Side-Chain Requirements of a Nanobody Designed Against a BrnT Family Toxin

An arginine on a strand of the target, a BrnT family toxin from Aurantimonadaceae, gave this site its character. In the starting model its backbone paired with the nanobody's CDR3 loop, while its side chain lay close to another arginine on the binder. Hydrophobic and charged residues from neighbouring strands, helices and loops completed the surface.

Target sequence: MGGGVSFEWDPAKAEANIASGRPPFTDVHRFDFATAAIFRDERRNYGEVRKIAIGIIGERHHVLVYTERAGRVRVISLRKANQREVDIHDRYTESVRKDRRDR

Starting nanobody: EVQLVESGGGLVQPGGSLRLSCAASGFPINKDPMSWVRQAPGKGLEWIGRINFFGLTVYNPSLKSLVTISRDNSKNTLYLQMNSLRAEDTATYYCARPNLVLTPDGEYLEGMDYWGQGTTVTVSS

In silico complex, binder last:
């Protein structure tokens, strides 16, 4: 399974994700974590740290919501990114690959 | 409080090697992507590379053969190994952690990265 990364998920959440017209959770094995823009998810108090990664699967931007458990990724949702999220990832990747400007 | 402290800089001869350290406090080093960046005197910032949660690295293509990023989670410390050093590698070297939040309002907030104070490397005969 994807390059030394361990994934897990609730089967009910995986089914719900597909039912809403979204990509299957198994696609996360192709998610490019190396170049992803990763945000702390503070939309709610989830009782655990949730992360939102904007990144690439194949040639398409995706948004992966997950938690980290002892070096494992627990997948919560996966969907295609909207244009705002694409723009964020493009800026982040451009900044990371080139000299960073003033902070 | 997030804090990053770089060390290991100094004077080194051309062709030499050096390993820089970045001691982190206030967060586990392996839970966020971490970057190394450098600034030569009179020049802009140059991104060196990044290591993510899983240990996957991405490097500036122009430096890829000269540098290796690693970490020791038990010491909460990030490392930059540099080999075959040249005069143009003279710079102040910084480690950085991103400050990115999706807020309760659903806003992607791209805050200022957390940076250390830097450690200076001088490559000279």
């Amino acid at each position: 399974m994807g390059g030394g990364v361990s994934f897990e998920w609730d089967p009910a959440k995986a089914e719900a994700n597909i039912a809403s017209g979204r990509p299957p959770f198994t696609d996360v094995h192709r998610f490019d974590f190396a170049t992803a823009a990763i945000f702390r998810d503070e939309r709610r108090n989830y009782g655990e740290v949730r992360k939102i990664a904007i990144g690439i699967i194949g040639e398409r931007h995706h948004v992966l919501v997950y938690t980290e458990r002892a070096g494992r990724v627990r997948v919560i949702s996966l969907r295609k990114a909207n244009q705002r999220e694409v723009d964020i990832h493009d800026r982040y990747t451009e900044s990371v690959r080139k000299d960073r400007r003033d902070r | 409080e997030v804090q990053l402290v770089e060390s290991g800089g100094g004077l080194v001869q051309p062709g030499g090697s050096l390993r820089l350290s970045c001691a982190a406090s206030g967060f586990p080093i392996n839970k966020d992507p971490m970057s190394w960046v450098r600034q030569a005197p009179g020049k802009g910032l140059e991104w060196i590379g990044r290591i993510n949660f899983f240990g996957l690295t991405v490097y500036n293509p122009s430096l890829k053969s000269l540098v290796t990023i690693s970490r020791d989670n038990s010491k909460n410390t990030l490392y930059l190994q540099m080999n075959s050093l040249r005069a143009e590698d003279t710079a102040t070297y910084y480690c950085a952690r991103p400050n990115l939040v999706l807020t309760p309002d659903g806003e992607y907030l791209e805050g200022m990265d957390y940076w250390g104070q830097g450690t200076t490397v001088t490559v000279s005969s």

All structures and binding effects described here were computed rather than measured, and may be mistaken. Residues were numbered sequentially along each chain, without an antibody scheme. Each trial made one change to the incumbent, the best binder up to that point, and was compared with it.

1. The change was Leu100 to Met, in CDR3, and the binder's predicted hold on the target was neither tighter nor looser. Methionine kept the backbone hydrogen bond with target Arg40 and still lay against Phe39 and Tyr92. Its contact with target Ile38 was lost, as was the bond from binder Arg50 to the backbone of target Ala34, apparently at little cost. Leucine was retained.

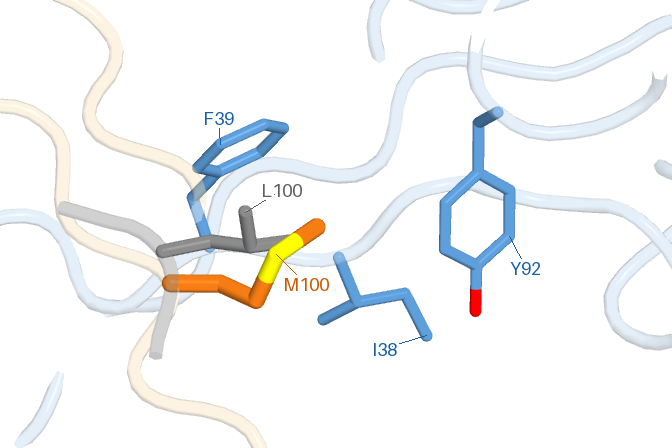
Leu100 to Met beside target Ile38, Phe39 and Tyr92, with the old side chain gray, the new one orange and target residues blue. Throughout, dashed lines are the polar contacts of just the one model drawn; the description keeps to bonds found in a majority of the models.

2. As for Asn52 to Asp, in CDR2, predicted binding was essentially unaffected. Asparagine had formed a hydrogen bond with the backbone of target Phe33, whereas aspartate, which lacks a side-chain donor, only grazed that residue. New bonds from binder Arg50 to the backbone of target Phe33 and Ala36 may have compensated. The incumbent stood.

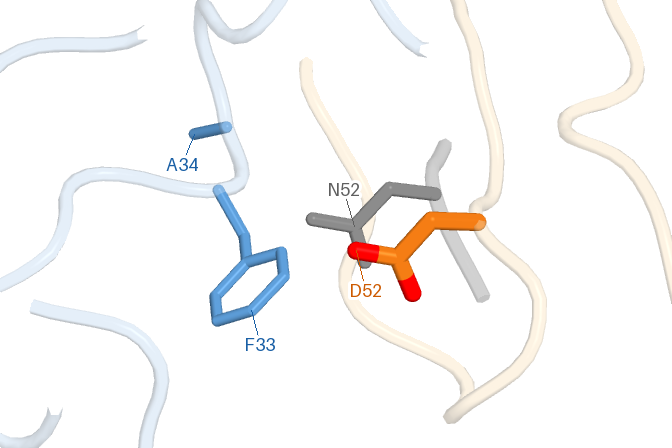
Asn52 to Asp, with target Phe33 and Ala34.

3. With Asn52 to Tyr, the modelled association seemed to improve. Tyrosine formed hydrogen bonds with the backbone of target Phe33 and Ala34 and rested against both residues and Ile38. It probably gained by combining a polar group with a broad ring, which neither asparagine nor aspartate offered. Binder Pro33 and Phe53 also acquired contacts, although Arg50 lost some. Tyr52 was carried forward.

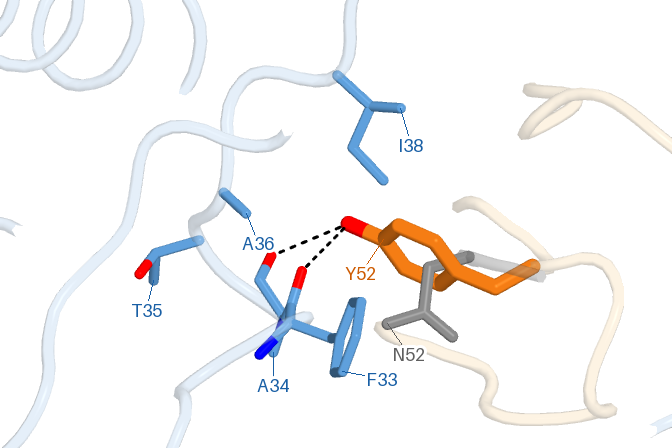
Asn52 to Tyr, with target Phe33, Ala34 and Ile38.

4. Changing Leu100 to Ile made the predicted hold far looser. Leucine had covered target Ile38 and Phe39 while its backbone bonded with Arg40, but the variant could not be placed reliably, so its contacts were unknown. Since methionine had been tolerated, isoleucine's branch next to the backbone may have been the obstacle.

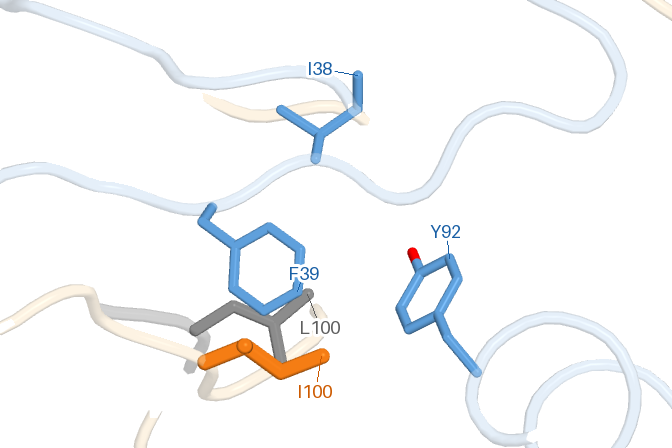
Leu100 to Ile, with target Ile38, Phe39 and Tyr92.

5. In the case of Pro98 to Trp, in CDR3, computed binding suffered greatly. Proline had only brushed target Arg40, and tryptophan scarcely reached target Ser95. Among mixed shifts elsewhere, binder Tyr52 lost its bond to target Ala34. The local contacts explained little, though proline's rigidity may have helped to shape the loop.

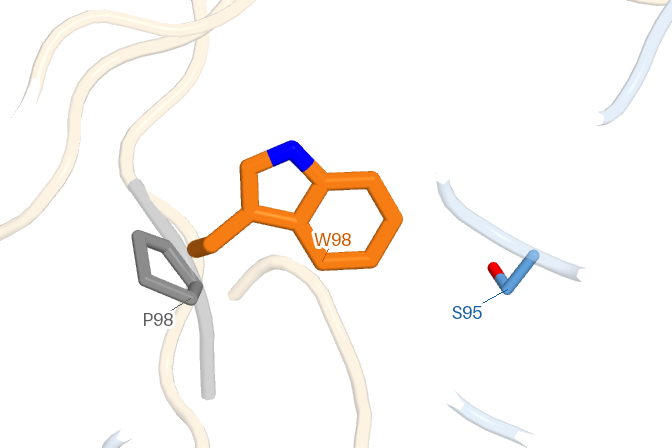
Pro98 to Trp, with target Ser95.

6. With Phe54 to Leu, in CDR2, the predicted association seemed to deteriorate. The ring had lain against target Val5 and Phe33. Leucine kept Val5 and reached target Glu68 and Val73, but left Phe33. A smaller, nonplanar side chain presumably fitted this largely hydrophobic patch less well.

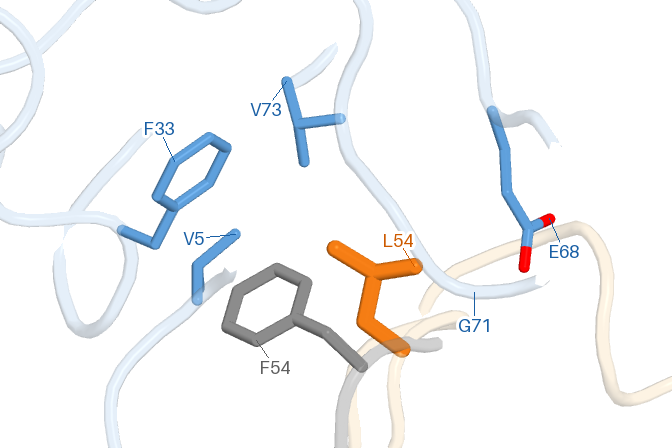
Phe54 to Leu, with target Val5, Phe33, Glu68 and Val73.

7. The change was Tyr108 to Asp, in CDR3, and the expected hold became far looser. Tyrosine had lodged among target Phe39, Ile54, Arg84, Glu85 and Ile88, with a hydrogen bond to Glu85. No dependable arrangement emerged for the variant. Aspartate would plausibly have left the hydrophobic residues uncovered and repelled the glutamate.

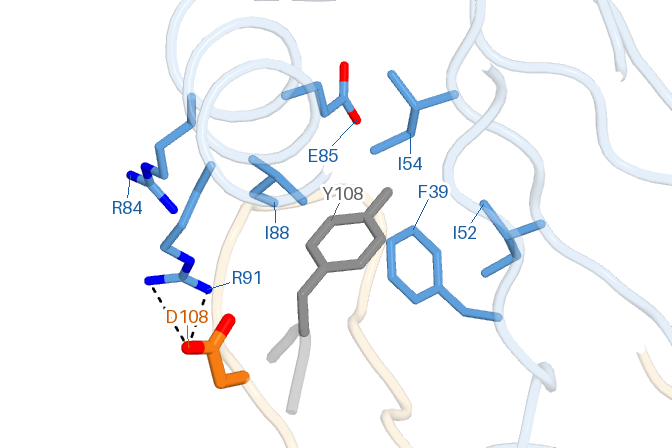
Tyr108 to Asp, with target Phe39, Ile54, Glu85 and Ile88.

8. As for Tyr108 to Met, predicted binding suffered severely. Methionine preserved the packing against target Phe39, Ile54 and Ile88, but lost Arg84 and Glu85, including the hydrogen bond. Hydrophobicity alone thus appeared insufficient, although the roles of the ring and its hydroxyl were not separated.

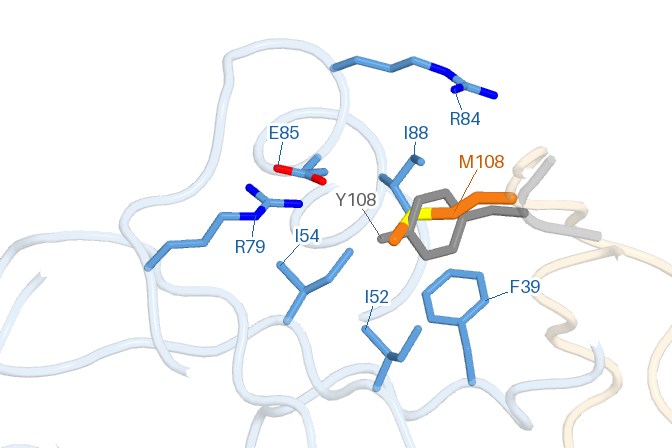
Tyr108 to Met, with target Phe39, Ile54, Arg84, Glu85 and Ile88.

9. With Asp32 to Asn, in CDR1, the modelled association seemed to deteriorate sharply. Aspartate had formed a salt bridge with target Lys51, whereas asparagine found no lasting partner. Binder Tyr52 also traded its bond to target Phe33 for one to Ala36. Because the acid and the amide are so similar in size, the missing charge was the likely cause.

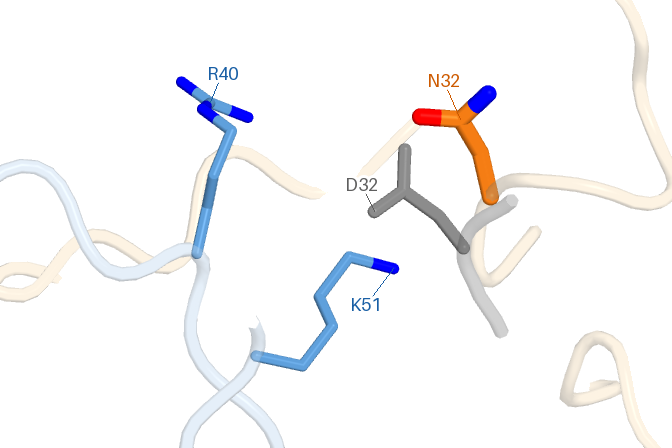
Asp32 to Asn, with target Arg40 and Lys51.

10. Changing Leu102 to Gly, in CDR3, loosened the predicted hold. The backbone hydrogen bonds with target Arg40, Glu42 and Arg43 survived, but the packing against Arg43 and Ile52 disappeared. The side chain therefore seemed to contribute beyond the backbone pairing, and glycine's flexibility may have added to the cost.

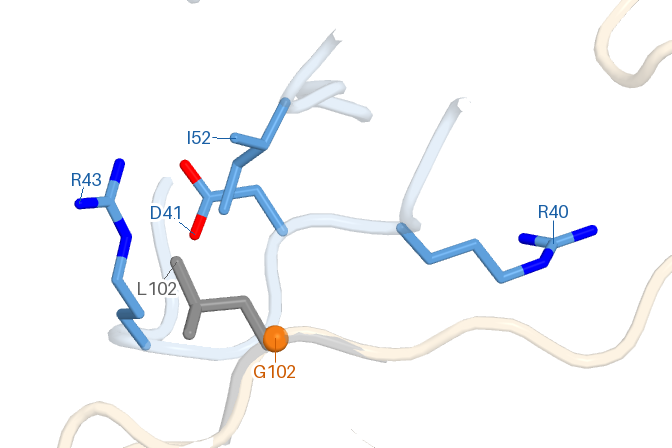
Leu102 to Gly, with target Arg40, Arg43 and Ile52.

11. In the case of Asn99 to Trp, in CDR3, computed binding suffered greatly. Asparagine had made a hydrogen bond to target Arg40, while tryptophan made no consistent contact. Binder Pro33 also parted from target Ile38, and binder Tyr52 lost its bond to target Phe33, suggesting that the bulky ring disturbed the adjacent loops.

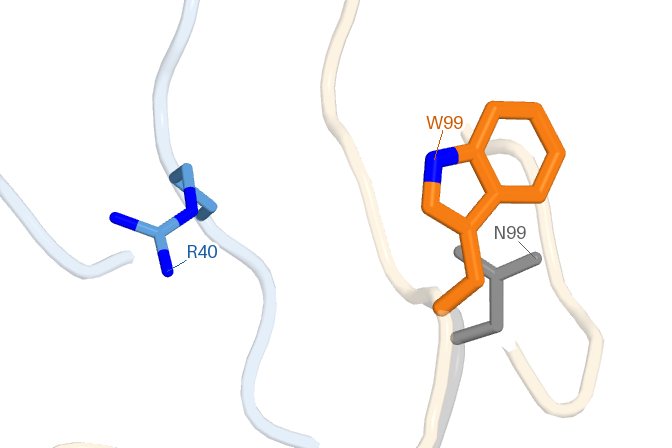
Asn99 to Trp, with target Arg40.

12. With Lys31 to Asp, in CDR1, the predicted association seemed to improve. The backbone hydrogen bond to target Lys51 remained, but the salt bridge with target Glu68 was lost, along with some packing elsewhere, so the contacts did not explain the gain. A negative charge may have better suited the neighbourhood of target Lys51 and Arg40. Asp31 joined Tyr52 in the incumbent.

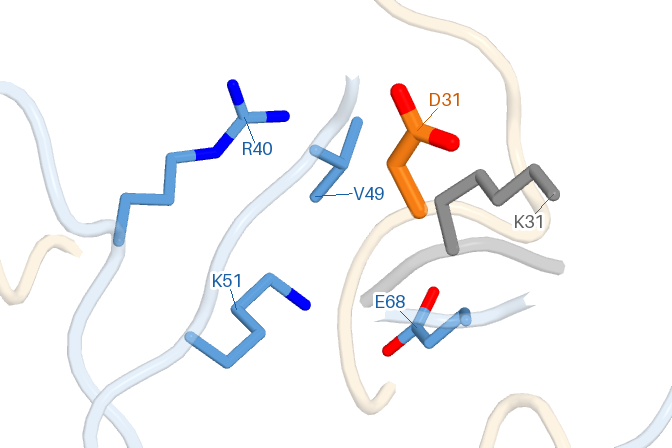
Lys31 to Asp, with target Arg40, Val49, Lys51 and Glu68.

13. The change was Pro33 to Asp, in CDR1, and the predicted hold became tighter. Both side chains merely skimmed target Ile38, so the effect was probably indirect. Binder Asp31 now met target Val49, and binder Phe53 met target Val49 and Thr67, while binder Val58 left target Ala34. Replacing proline may have let the loops settle differently. Asp33 was carried forward.

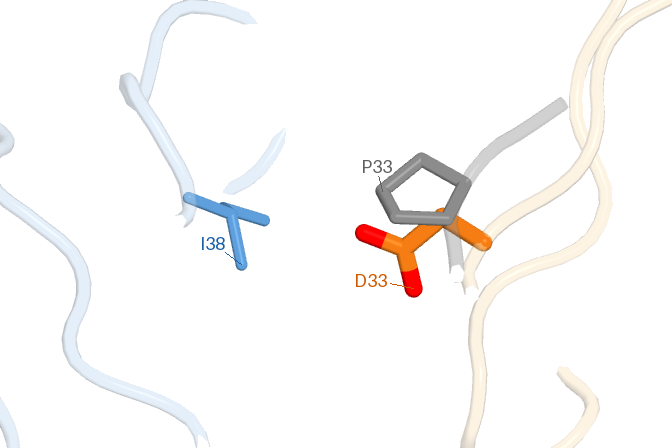
Pro33 to Asp, with target Ile38.

14. As for Arg50 to Lys, in CDR2, modelled binding suffered severely. Arginine had made only glancing contact with target Ala34, and lysine did little more with target Ala36, Ile38 and Tyr92. The binder nevertheless shifted, breaking the bond from its Asp31 to target Lys51 and bringing its Asp32 and Asp33 near the similarly charged target Glu68. Arginine may have supported the binder's orientation in a way that charge alone could not.

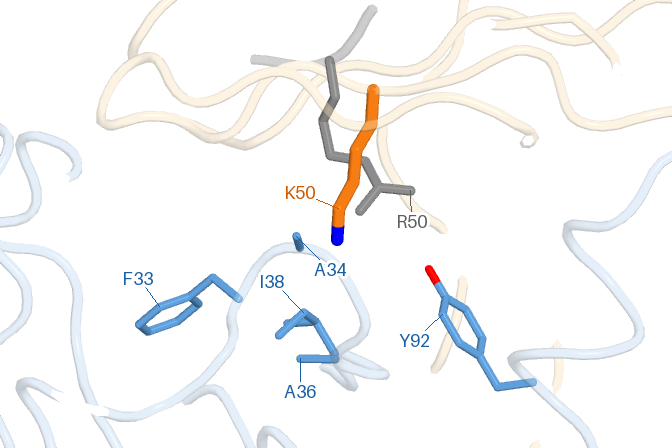
Arg50 to Lys, with target Ala34, Ala36, Ile38 and Tyr92.

15. With Phe54 to Ile, the computed association seemed to deteriorate. In this incumbent the ring touched target Val5, Phe33, Tyr66, Glu68 and Val73. Isoleucine retained all but Glu68, which suggested that reaching the same hydrophobic neighbours did not replace the broad surface of a ring.

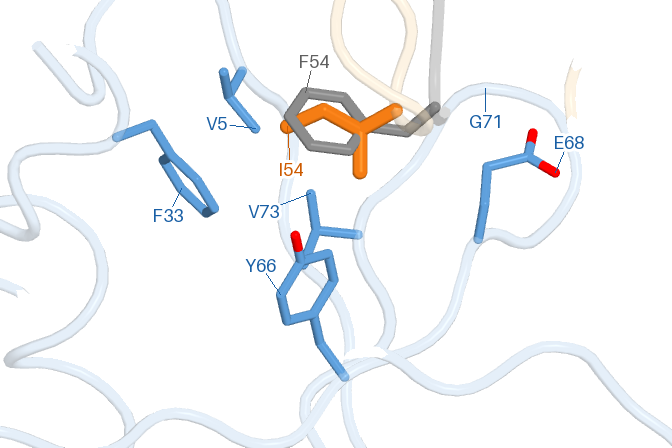
Phe54 to Ile, with target Val5, Phe33, Tyr66, Glu68 and Val73.

16. Changing Phe54 to Leu, now alongside Asp31 and Asp33, made the predicted hold far looser. Leucine kept target Val5, Phe33 and Val73 but lost Tyr66 and Glu68, and binder Phe53 came away from target Val49, Lys51 and Thr67. The penalty exceeded that in trial 6, perhaps because more of the adjacent packing now depended on the ring.

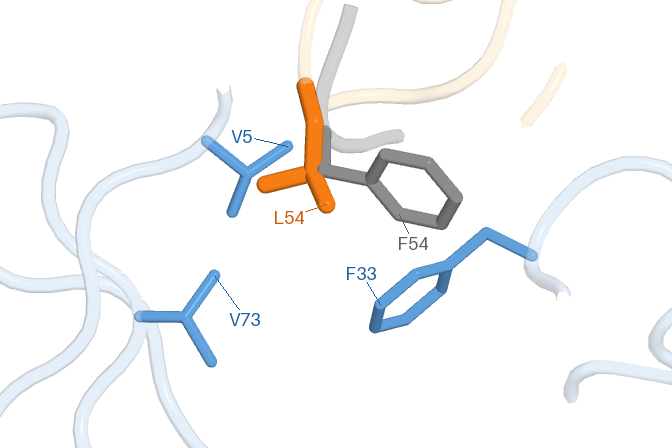
Phe54 to Leu, with the old binder laid onto the new pose beside target Val5, Phe33 and Val73.

17. In the case of Arg97 to Asn, in CDR3, predicted binding suffered greatly. Arginine had sat near the like charge of target Arg40, and asparagine made no persistent contact. Although that apparent repulsion was removed, the binder moved. Its Asp33 gained a salt bridge with target Lys51, but its Asp31 lost target Val49 and Lys51, and its Asp32 approached target Glu68. Arg97 may have had a structural role that outweighed its electrostatic cost.

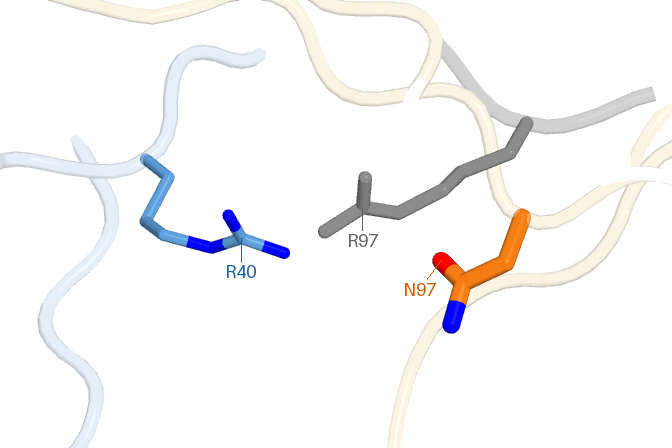
Arg97 to Asn, with target Arg40.

The best design overall was the incumbent from trial 13, which combined Lys31 to Asp, Pro33 to Asp and Asn52 to Tyr. It was predicted to bind far better than the starting nanobody, and its interface was modelled with confidence.

Final nanobody: EVQLVESGGGLVQPGGSLRLSCAASGFPINDDDMSWVRQAPGKGLEWIGRIYFFGLTVYNPSLKSLVTISRDNSKNTLYLQMNSLRAEDTATYYCARPNLVLTPDGEYLEGMDYWGQGTTVTVSS

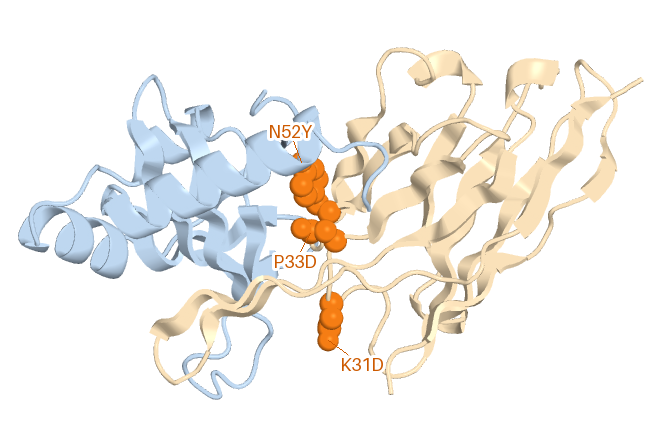
The final complex, with the target pale blue, the binder pale orange and the side chains that differ from the start as orange spheres.

Taken together, the predictions favored a binder whose CDR3 backbone paired with target Arg40, Glu42 and Arg43, supported by leucine or methionine at binder position 100 and leucine at 102. At 108 they favored tyrosine, which covered target Phe39, Ile54 and Ile88 while bonding to Glu85. In CDR2 they preferred aromatic side chains, with binder Tyr52 and Phe54 both against target Phe33. In CDR1 they preferred aspartates at 31, 32 and 33, the middle one paired with target Lys51.

The predictions disfavored isoleucine at binder position 100, glycine at 102, aliphatic replacements at 54, and loss of either the tyrosine at 108 or the charge at 32. They also argued against tryptophan in place of Pro98 or Asn99. Finally, they favored keeping binder Arg50 and Arg97, whose direct contacts looked negligible or unfavorable but whose replacement shifted the binder on the target.